Fitting an antibody to a plasmid stabilization protein

How can one antibody suit a surface that mixes charges, exposed backbone and oily side chains? This site on a plasmid stabilization system protein from Actinomycetes has all three. An acidic strand near the N-terminus runs close to an arginine, while neighbouring helices offer leucines among polar residues.

The target sequence is: MSCEIELRPAALRALKRVDRQDQPRIQGAIALLAADPRPPGAKALQGCDALRIRVGDYRTIYTVQDNRLLVIVVTLGHRREVDR

The starting antibody variable domains are: VH: EVQLVESGGGLVQPKGSLKLSCAASGFTFSKHYMNWVRQAPGKGLEWVARIESKTNNYVTYYADSVKDRFTISRDDSQSMLYLQMNNLKTEDTAMYYCVRSPRQYWGQGTSVTVSS VL: DIQMTQSPASLSASVGETVTITCRASGNIWLSLAWFQQKQGKSPQLLVYNANNLADGVPSRFSGSGSGTQYSLKINSLQPEDFGSYYCQHRVVLPPTFGGGTKLEIK

Predicted complex (target, then binder):
């Protein structure tokens, strides 16, 4: 039983800005959340119900609604922006 | 088991009004985004409106074809979805479906005919 | 708005044949695509979500594929119960528009 993936507007905008050679890897990692929303590399964010996964230099922030079988991708970002 | 039961369809004259209802059961209604989708006789599917859950402040969205004429609303305490349709036109003639999202579930539909 | 162009509009096929229905989006929909089956006189039923995940209870002879702007639904070894209409829908942005539909008929 797999979750449906929903992309919020911020995540969609961020995906469009990802380097083209990285887009397939990031989209593939997001797609895998459908079958396994809490993979080994996922970490909970402090102070909220969000999780993150890393693919290369990018972090994807998402939430899981288990009772709705839904993964909501909230945003993603390049690690350099976070490190500022 | 999930159930969505639409009602309130019927025959109405142009420029008239009609209010559709959808009774939901078998799931936590208040947690789901809800939609109306319509299908004109012998035609394809057209998304009409969406209403968000309480967590997203019940924000509403409408297709351009119905904007300012239709109002989607919900009553979480009674697990009901509504569509108030005003200033009806012949092109609004369709089967209207109540649709839960995500993992979509569709009701059986209620028929609206707008004719002189 | 993202427009969905579905082809063919109608298709005749025999039981046992394999058919493919396609949808093209006017912009990238990032795998946010669903397929629905509507049998005559019935409401639509979800077949595929996330472009390639089968909904519960859908036979494995159905499969979804595609990426970017091009998506397909394939039905292997058609059965009598597969005849009806098929619709795609994107869910990447509002409005979540449908394709025009494909009517699949017995040859």
């Amino acid at each position: 039983m797999s979750c449906e993936i929903e992309l919020r507007p911020a995540a969609l905008r961020a995906l469009k800005r990802v380097d083209r050679q990285d887009q397939p890897r990031i989209q593939g990692a997001i797609a895998l959340l459908a079958a396994d929303p809490r993979p080994p590399g996922a970490k909970a964010l402090q102070g909220c119900d969000a999780l993150r996964i890393r693919v290369g230099d990018y972090r994807t922030i998402y939430t899981v609604q288990d009772n709705r079988l839904l993964v909501i991708v909230v945003t993603l970002g390049h690690r350099r922006e976070v490190d500022r | 088991e999930v159930q969505l039961v639409e009602s309130g369809g019927g025959l109405v004259q142009p420029k008239g009004s009609l209010k559709l209802s959808c009774a939901a059961s078998g799931f936590t209604f208040s947690k789901h985004y809800m939609n109306w989708v319509r299908q004109a006789p012998g035609k394809g599917l057209e998304w009409v409106a969406r209403i968000e859950s309480k967590t997203n402040n019940y924000v509403t969205y409408y297709a351009d074809s119905v904007k300012d004429r239709f109002t989607i609303s919900r009553d979480d305490s009674q697990s009901m979805l509504y569509l108030q349709m005003n200033n009806l036109k012949t092109e609004d003639t369709a089967m209207y479906y109540c649709v839960r999202s995500p993992r979509q579930y569709w009701g059986q539909g209620t028929s609206v005919t707008v004719s002189s | 708005d993202i427009q969905m162009t579905q082809s063919p509009a109608s298709l005749s096929a025999s039981v046992g044949e394999t058919v493919t229905i396609t949808c093209r989006a006017s912009g990238n929909i990032w795998l946010s695509l669903a397929w629905f089956q509507q049998k005559q006189g019935k409401s639509p039923q979800l077949l595929v979500y996330n472009a390639n995940n089968l909904a519960d209870g859908v036979p494995s002879r159905f499969s979804g594929s595609g990426s970017g702007t091009q998506y397909s639904l394939k039905i292997n070894s058609l059965q009598p119960e597969d005849f009806g209409s098929y619709y795609c829908q994107h869910r990447v942005v509002l409005p979540p528009t449908f394709g025009g539909g494909t009517k699949l008929e017995i040859k």

Heavy and light chain residues carry the prefixes H: and L:, and unprefixed residues belong to the target. Numbering is sequential along each chain. All structures and binding effects here are computed, and would need experiments to confirm them. Each candidate is made from, and compared with, the best so far, called the working design.

Q: What does H:H32Y do in CDR-H1?

A: Predicted binding is essentially unchanged, so the starting design stays. H:His32 only grazes target Arg68, whereas the larger tyrosine rests against it. H:Arg103 also gains contact with Arg68 but loses its hydrogen bond to the Ser2 backbone, so gains and losses may cancel.

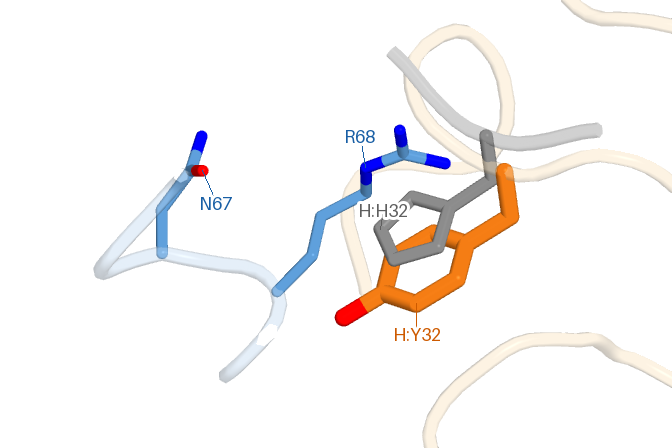
H:H32Y beside target Asn67 and Arg68, with the old side chain gray, the new one orange and target residues blue. Dashes in these pictures mark polar contacts in a single prediction; the description keeps to bonds found in a majority of the models.

Q: How does L:W30E fare in CDR-L1?

A: Predicted binding is much weaker, and the mutation is dropped. L:Trp30 lies against target Leu7, Leu12, Leu15, Lys16, Gln23 and Gln27, with a hydrogen bond from its backbone to Gln27. The glutamate cannot be placed reliably. A small, charged side chain is probably a poor substitute for a broad ring covering leucines.

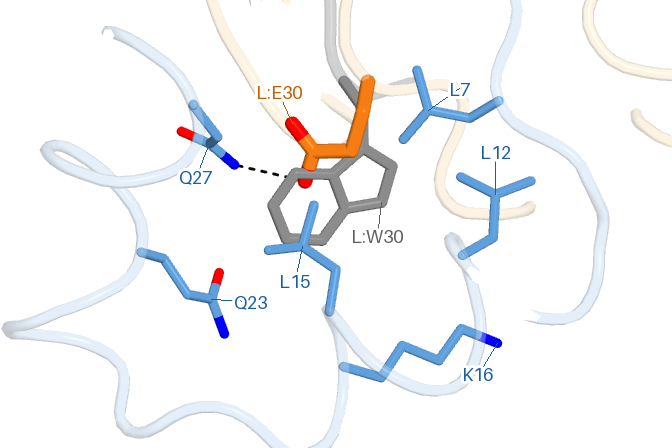
L:W30E with target Leu7, Leu12, Leu15, Lys16, Gln23 and Gln27.

Q: What happens with H:Y33G in CDR-H1 and L:D56E in CDR-L2?

A: The candidate ranks far worse and is set aside. H:Tyr33 brushes target Glu6 and Arg68, and L:Asp56 brushes Met1; neither replacement keeps a steady contact. H:Arg50 now approaches the like-charged Arg68, and L:Trp30 loses contact with Lys16. Removing the ring may expose an unfavorable charge pairing, though the mutations cannot be judged separately.

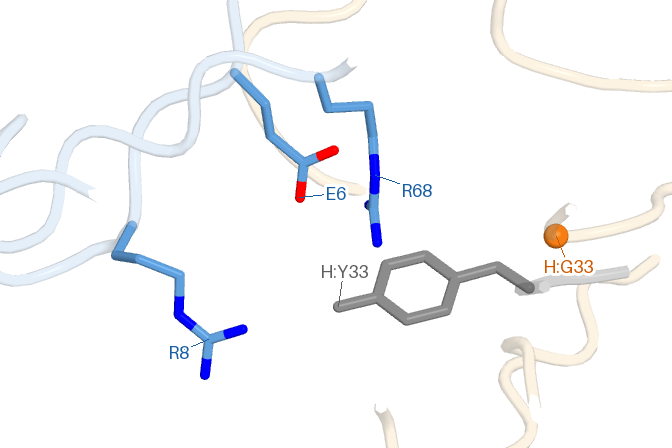
H:Y33G with target Glu6, Arg8 and Arg68.

Q: What about L:Y49F, in the light chain framework?

A: Predicted binding is improved, and this becomes the working design. Both rings sit against target Ser2 and Glu4, but phenylalanine lacks the hydroxyl that hydrogen bonds to the Ser2 backbone. That bond appears dispensable, although the contacts do not explain the gain.

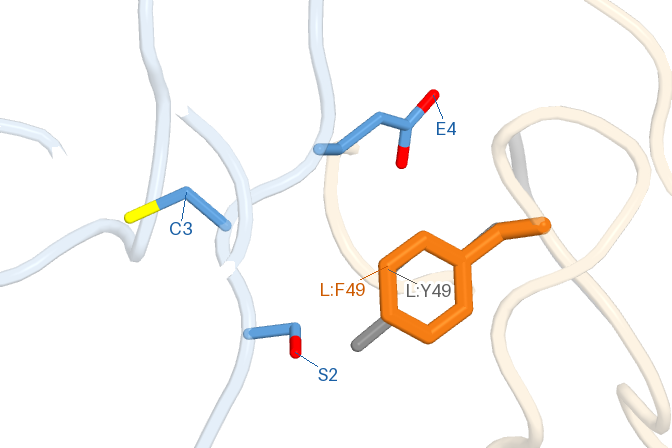
L:Y49F with target Ser2, Cys3 and Glu4.

Q: How do H:R103H and H:Q104S act together in CDR-H3?

A: Predicted affinity increases, and both are carried forward. H:His103 preserves the arginine's contact with target Leu69, its hydrogen bond to the Ser2 backbone and its own backbone's bond to Glu4. It adds packing against Met1, Cys3 and Glu4, plus a hydrogen bond to the Glu4 backbone. Elsewhere, H:Tyr33 gains a hydrogen bond to Glu6 and L:Phe49 reaches Met1.

A compact ring able to donate and accept hydrogen bonds plausibly suits this exposed backbone. Neither glutamine nor serine at H:104 contacts the target steadily, but an indirect contribution remains possible.

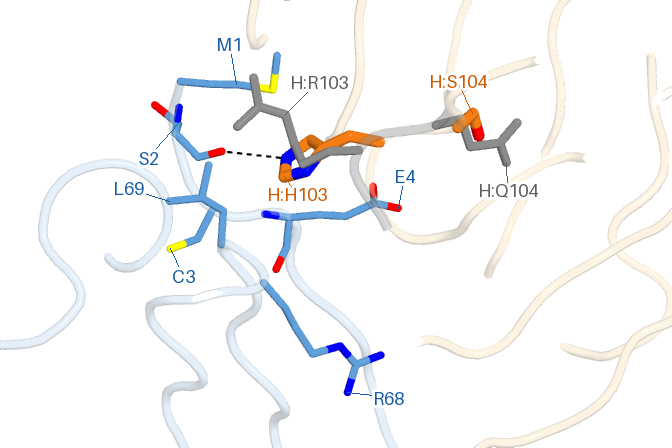
H:R103H and H:Q104S with target Met1, Ser2, Cys3, Glu4, Arg68 and Leu69.

Q: What is the effect of L:S32A in CDR-L1?

A: The candidate ranks about level, and serine stays. L:Ser32 skims target Ile5 and Leu7, while alanine makes no lasting contact. The hydroxyl seems to contribute little.

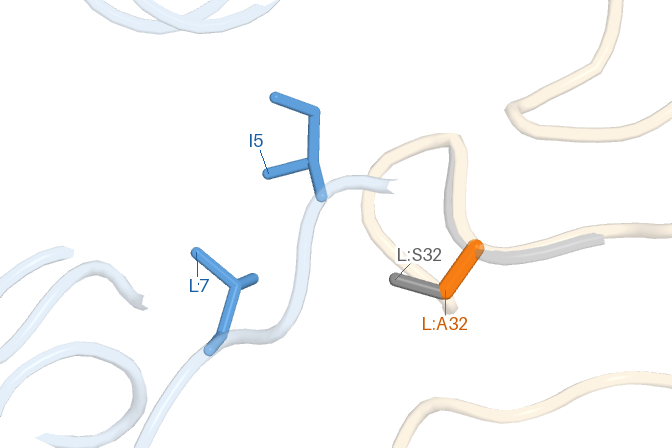
L:S32A with target Ile5 and Leu7.

Q: Where does L:R91I in CDR-L3 lead?

A: Predicted affinity hardly moves, so arginine is retained. Its salt bridge with target Glu4 gives way to isoleucine packing against the same residue. Exposed salt bridges pay a price for shedding water, which may explain why nonpolar contact serves about as well.

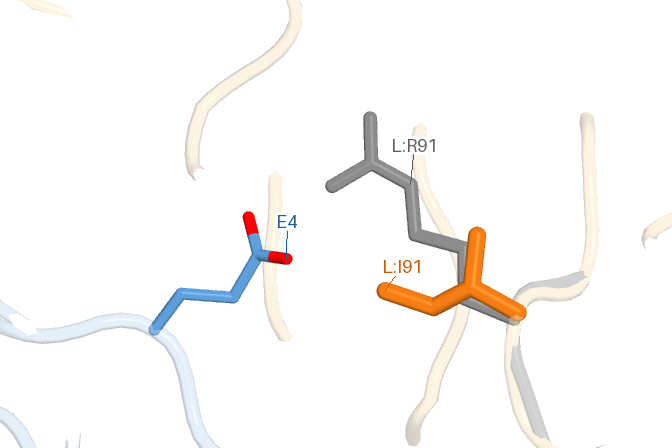
L:R91I with target Glu4.

Q: What does H:Y33F change?

A: Predicted binding is about the same, and the mutation is not kept. The tyrosine's hydrogen bond to target Glu6 disappears, and the phenylalanine leans on Arg68. Either the bond is worth little or the new packing compensates.

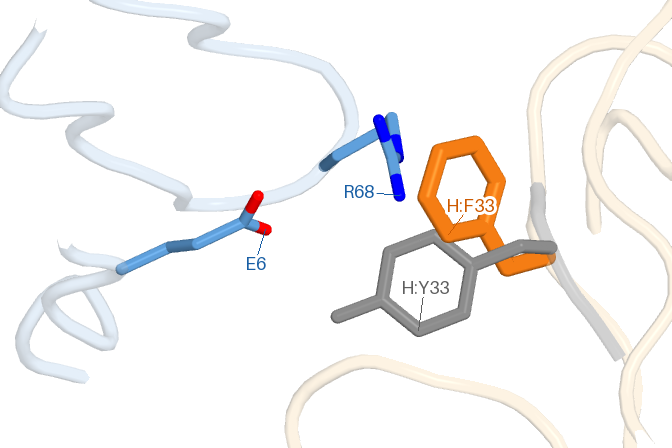
H:Y33F with target Glu6 and Arg68.

Q: How does H:H32D combine with L:N50W in CDR-L2?

A: The pair is predicted to weaken binding greatly, and is discarded. H:Asp32 forms a salt bridge with target Arg68 where histidine had been packing. L:Asn50, however, lay against Glu4 and Ile5 and hydrogen bonded to the Cys3 and Ile5 backbone. Tryptophan gives up those bonds and contacts Ile5, Leu7, Ile30 and Ala31.

Although L:Phe49 gains Cys3, H:His103 loses Met1 and its bonds to the Ser2 and Glu4 backbone. The bulky ring may disturb the fit along the strand, but neither mutation is tested alone.

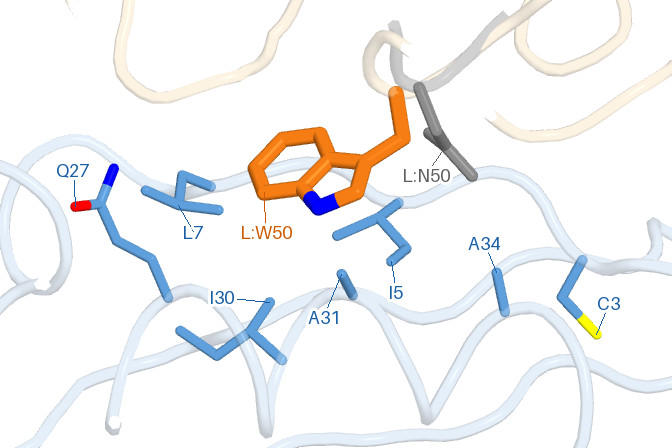
L:N50W with target Cys3, Ile5, Leu7, Gln27, Ile30, Ala31 and Ala34.

Q: What comes of L:L31H in CDR-L1?

A: Predicted binding is effectively unchanged, leaving leucine in place. Both side chains rest against target Gln27, suggesting that this contact accepts polar and nonpolar partners alike.

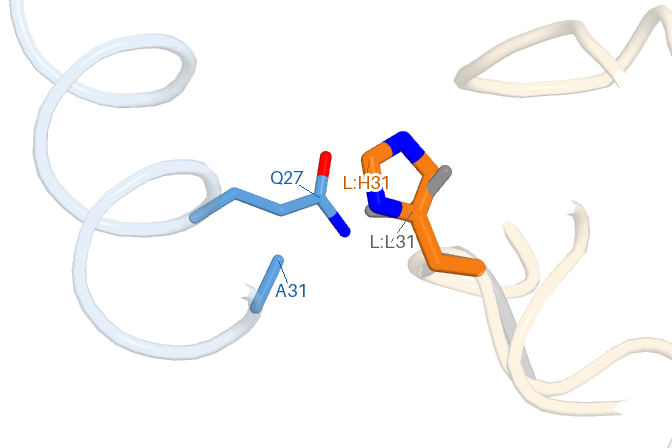
L:L31H with target Gln27 and Ala31.

Q: What follows from H:Y105N in CDR-H3 together with L:R91P?

A: Predicted affinity decreases sharply, and neither is kept. H:Asn105 loses the tyrosine's slight contact with target Met1, and L:Pro91 trades the Glu4 salt bridge for a glancing touch. H:His103 gains a bond to the Leu69 backbone, but L:Val92 leaves Leu12. Since isoleucine is tolerated at L:91, lost charge alone is an unlikely cause. Proline may distort the loop, or the missing tyrosine may matter.

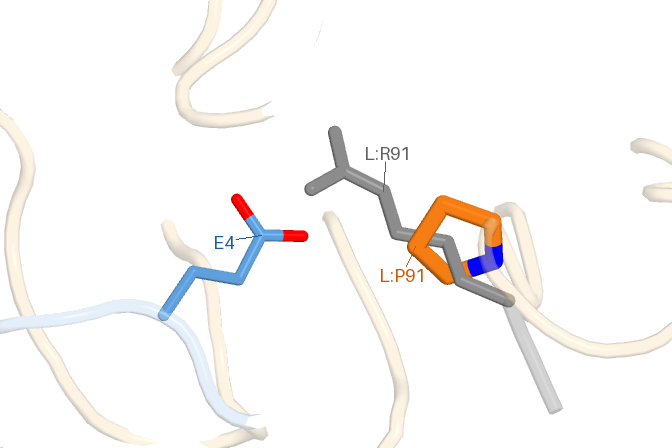
L:R91P with target Glu4.

Q: What does the reversal L:F49Y do?

A: It ranks about the same, so phenylalanine remains. Tyrosine keeps the contacts with target Met1, Ser2 and Glu4 and restores the bond to the Ser2 backbone, while H:His103 loses contact with Cys3. Phenylalanine's earlier advantage may therefore depend on its neighbours, or be less certain than it looked.

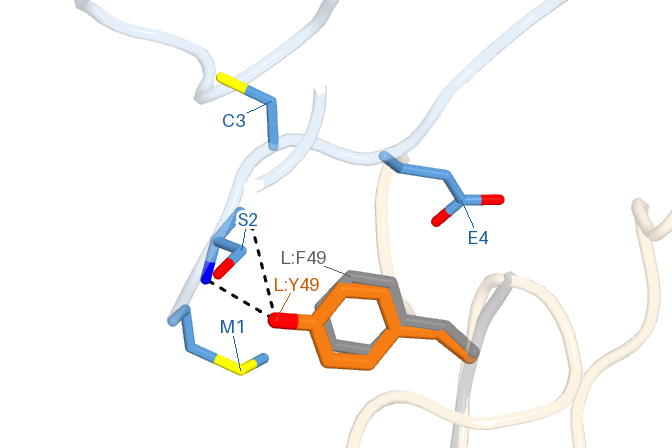
L:F49Y with target Met1, Ser2, Cys3 and Glu4.

Q: How does H:N56W fare in CDR-H2?

A: Predicted binding is reduced, and asparagine stays. H:Asn56 has no consistent target contact, whereas tryptophan lies against Arg8. Meanwhile H:His103 loses its bond to the Glu4 backbone. Rings often pair well with arginine, but this peripheral contact may come at the expense of the central fit.

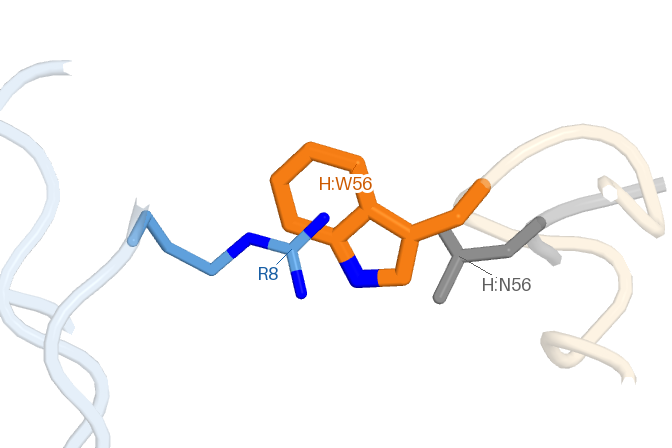
H:N56W with target Arg8.

Q: What happens with H:Y33R?

A: Predicted binding is stronger, and the arginine joins the working design. A salt bridge with target Glu6 replaces the tyrosine's hydrogen bond. Given that phenylalanine made little difference here, the gain probably comes from a positive charge that reaches the carboxylate.

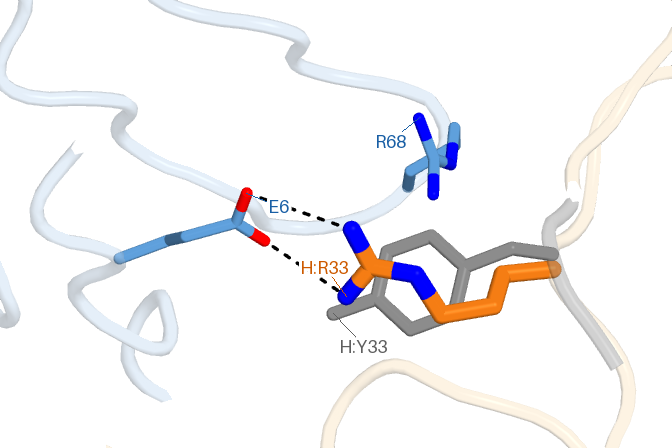
H:Y33R with target Glu6 and Arg68.

Q: What do L:N50T and L:R91S do together?

A: This candidate ranks much worse and is not adopted. L:Thr50 keeps the bond to the target Cys3 backbone but loses the Ile5 bond and the packing on Glu4 and Ile5. L:Ser91 gives up the Glu4 salt bridge and only skims Ile5 and Glu6.

The heavy chain's contacts shift too. H:Arg50 forms a salt bridge with Glu6, H:Asn56 bonds to Gln65 and H:Pro102 meets Asp66, while H:Lys31 and H:His32 release Arg68 and H:His103 leaves Cys3. A looser hold on the strand may let the antibody slide, though the mutations' separate roles are unresolved.

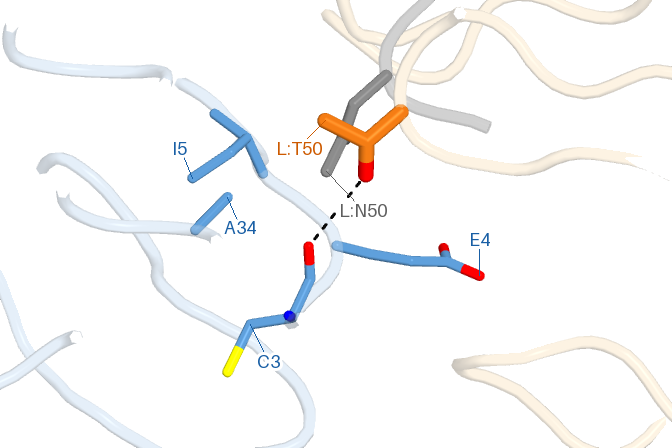
L:N50T with target Cys3, Glu4, Ile5 and Ala34.

The best design overall carries H:Y33R, H:R103H, H:Q104S and L:Y49F. It ranks far better than the start, and its interface is predicted with confidence.

Its sequences are: VH: EVQLVESGGGLVQPKGSLKLSCAASGFTFSKHRMNWVRQAPGKGLEWVARIESKTNNYVTYYADSVKDRFTISRDDSQSMLYLQMNNLKTEDTAMYYCVRSPHSYWGQGTSVTVSS VL: DIQMTQSPASLSASVGETVTITCRASGNIWLSLAWFQQKQGKSPQLLVFNANNLADGVPSRFSGSGSGTQYSLKINSLQPEDFGSYYCQHRVVLPPTFGGGTKLEIK

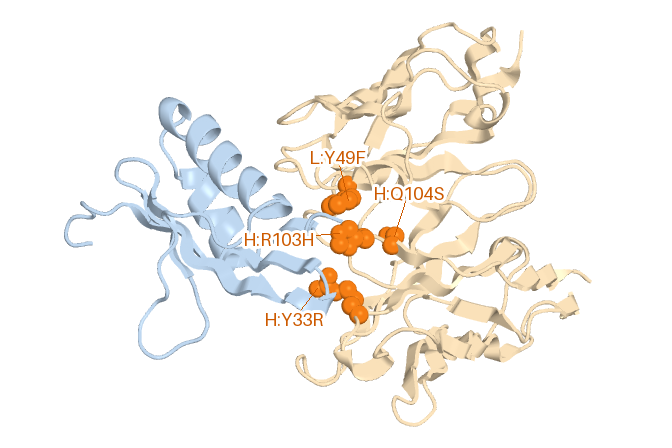
The final complex, with the target pale blue, the binder pale orange and side chains that differ from the start as orange spheres.

For this target, the predictions favor a broad aromatic at L:30 over the leucine patch, with L:Val92 alongside on Leu12. Along the N-terminal strand, they favor compact side chains that hydrogen bond to backbone: asparagine at L:50 and histidine at H:103, the latter tested only with H:Ser104. Either phenylalanine or tyrosine serves at L:49.

Target Glu6 is best met by arginine at H:33, while Glu4 accepts arginine or isoleucine at L:91, with H:Pro102 packing on Glu4 and Leu70. Arg68 is held by the H:Lys31 backbone and a ring at H:32. The substitutions tried at L:31 and L:32 matter little.

The predictions argue against glutamate at L:30 and tryptophan at H:56. Glycine at H:33, tryptophan or threonine at L:50, and proline or serine at L:91 also deserve caution, though each fares badly only in a paired test. Above all, the predictions favor keeping the hydrogen bonds to the strand, since new contacts elsewhere repeatedly fail to make up for their loss.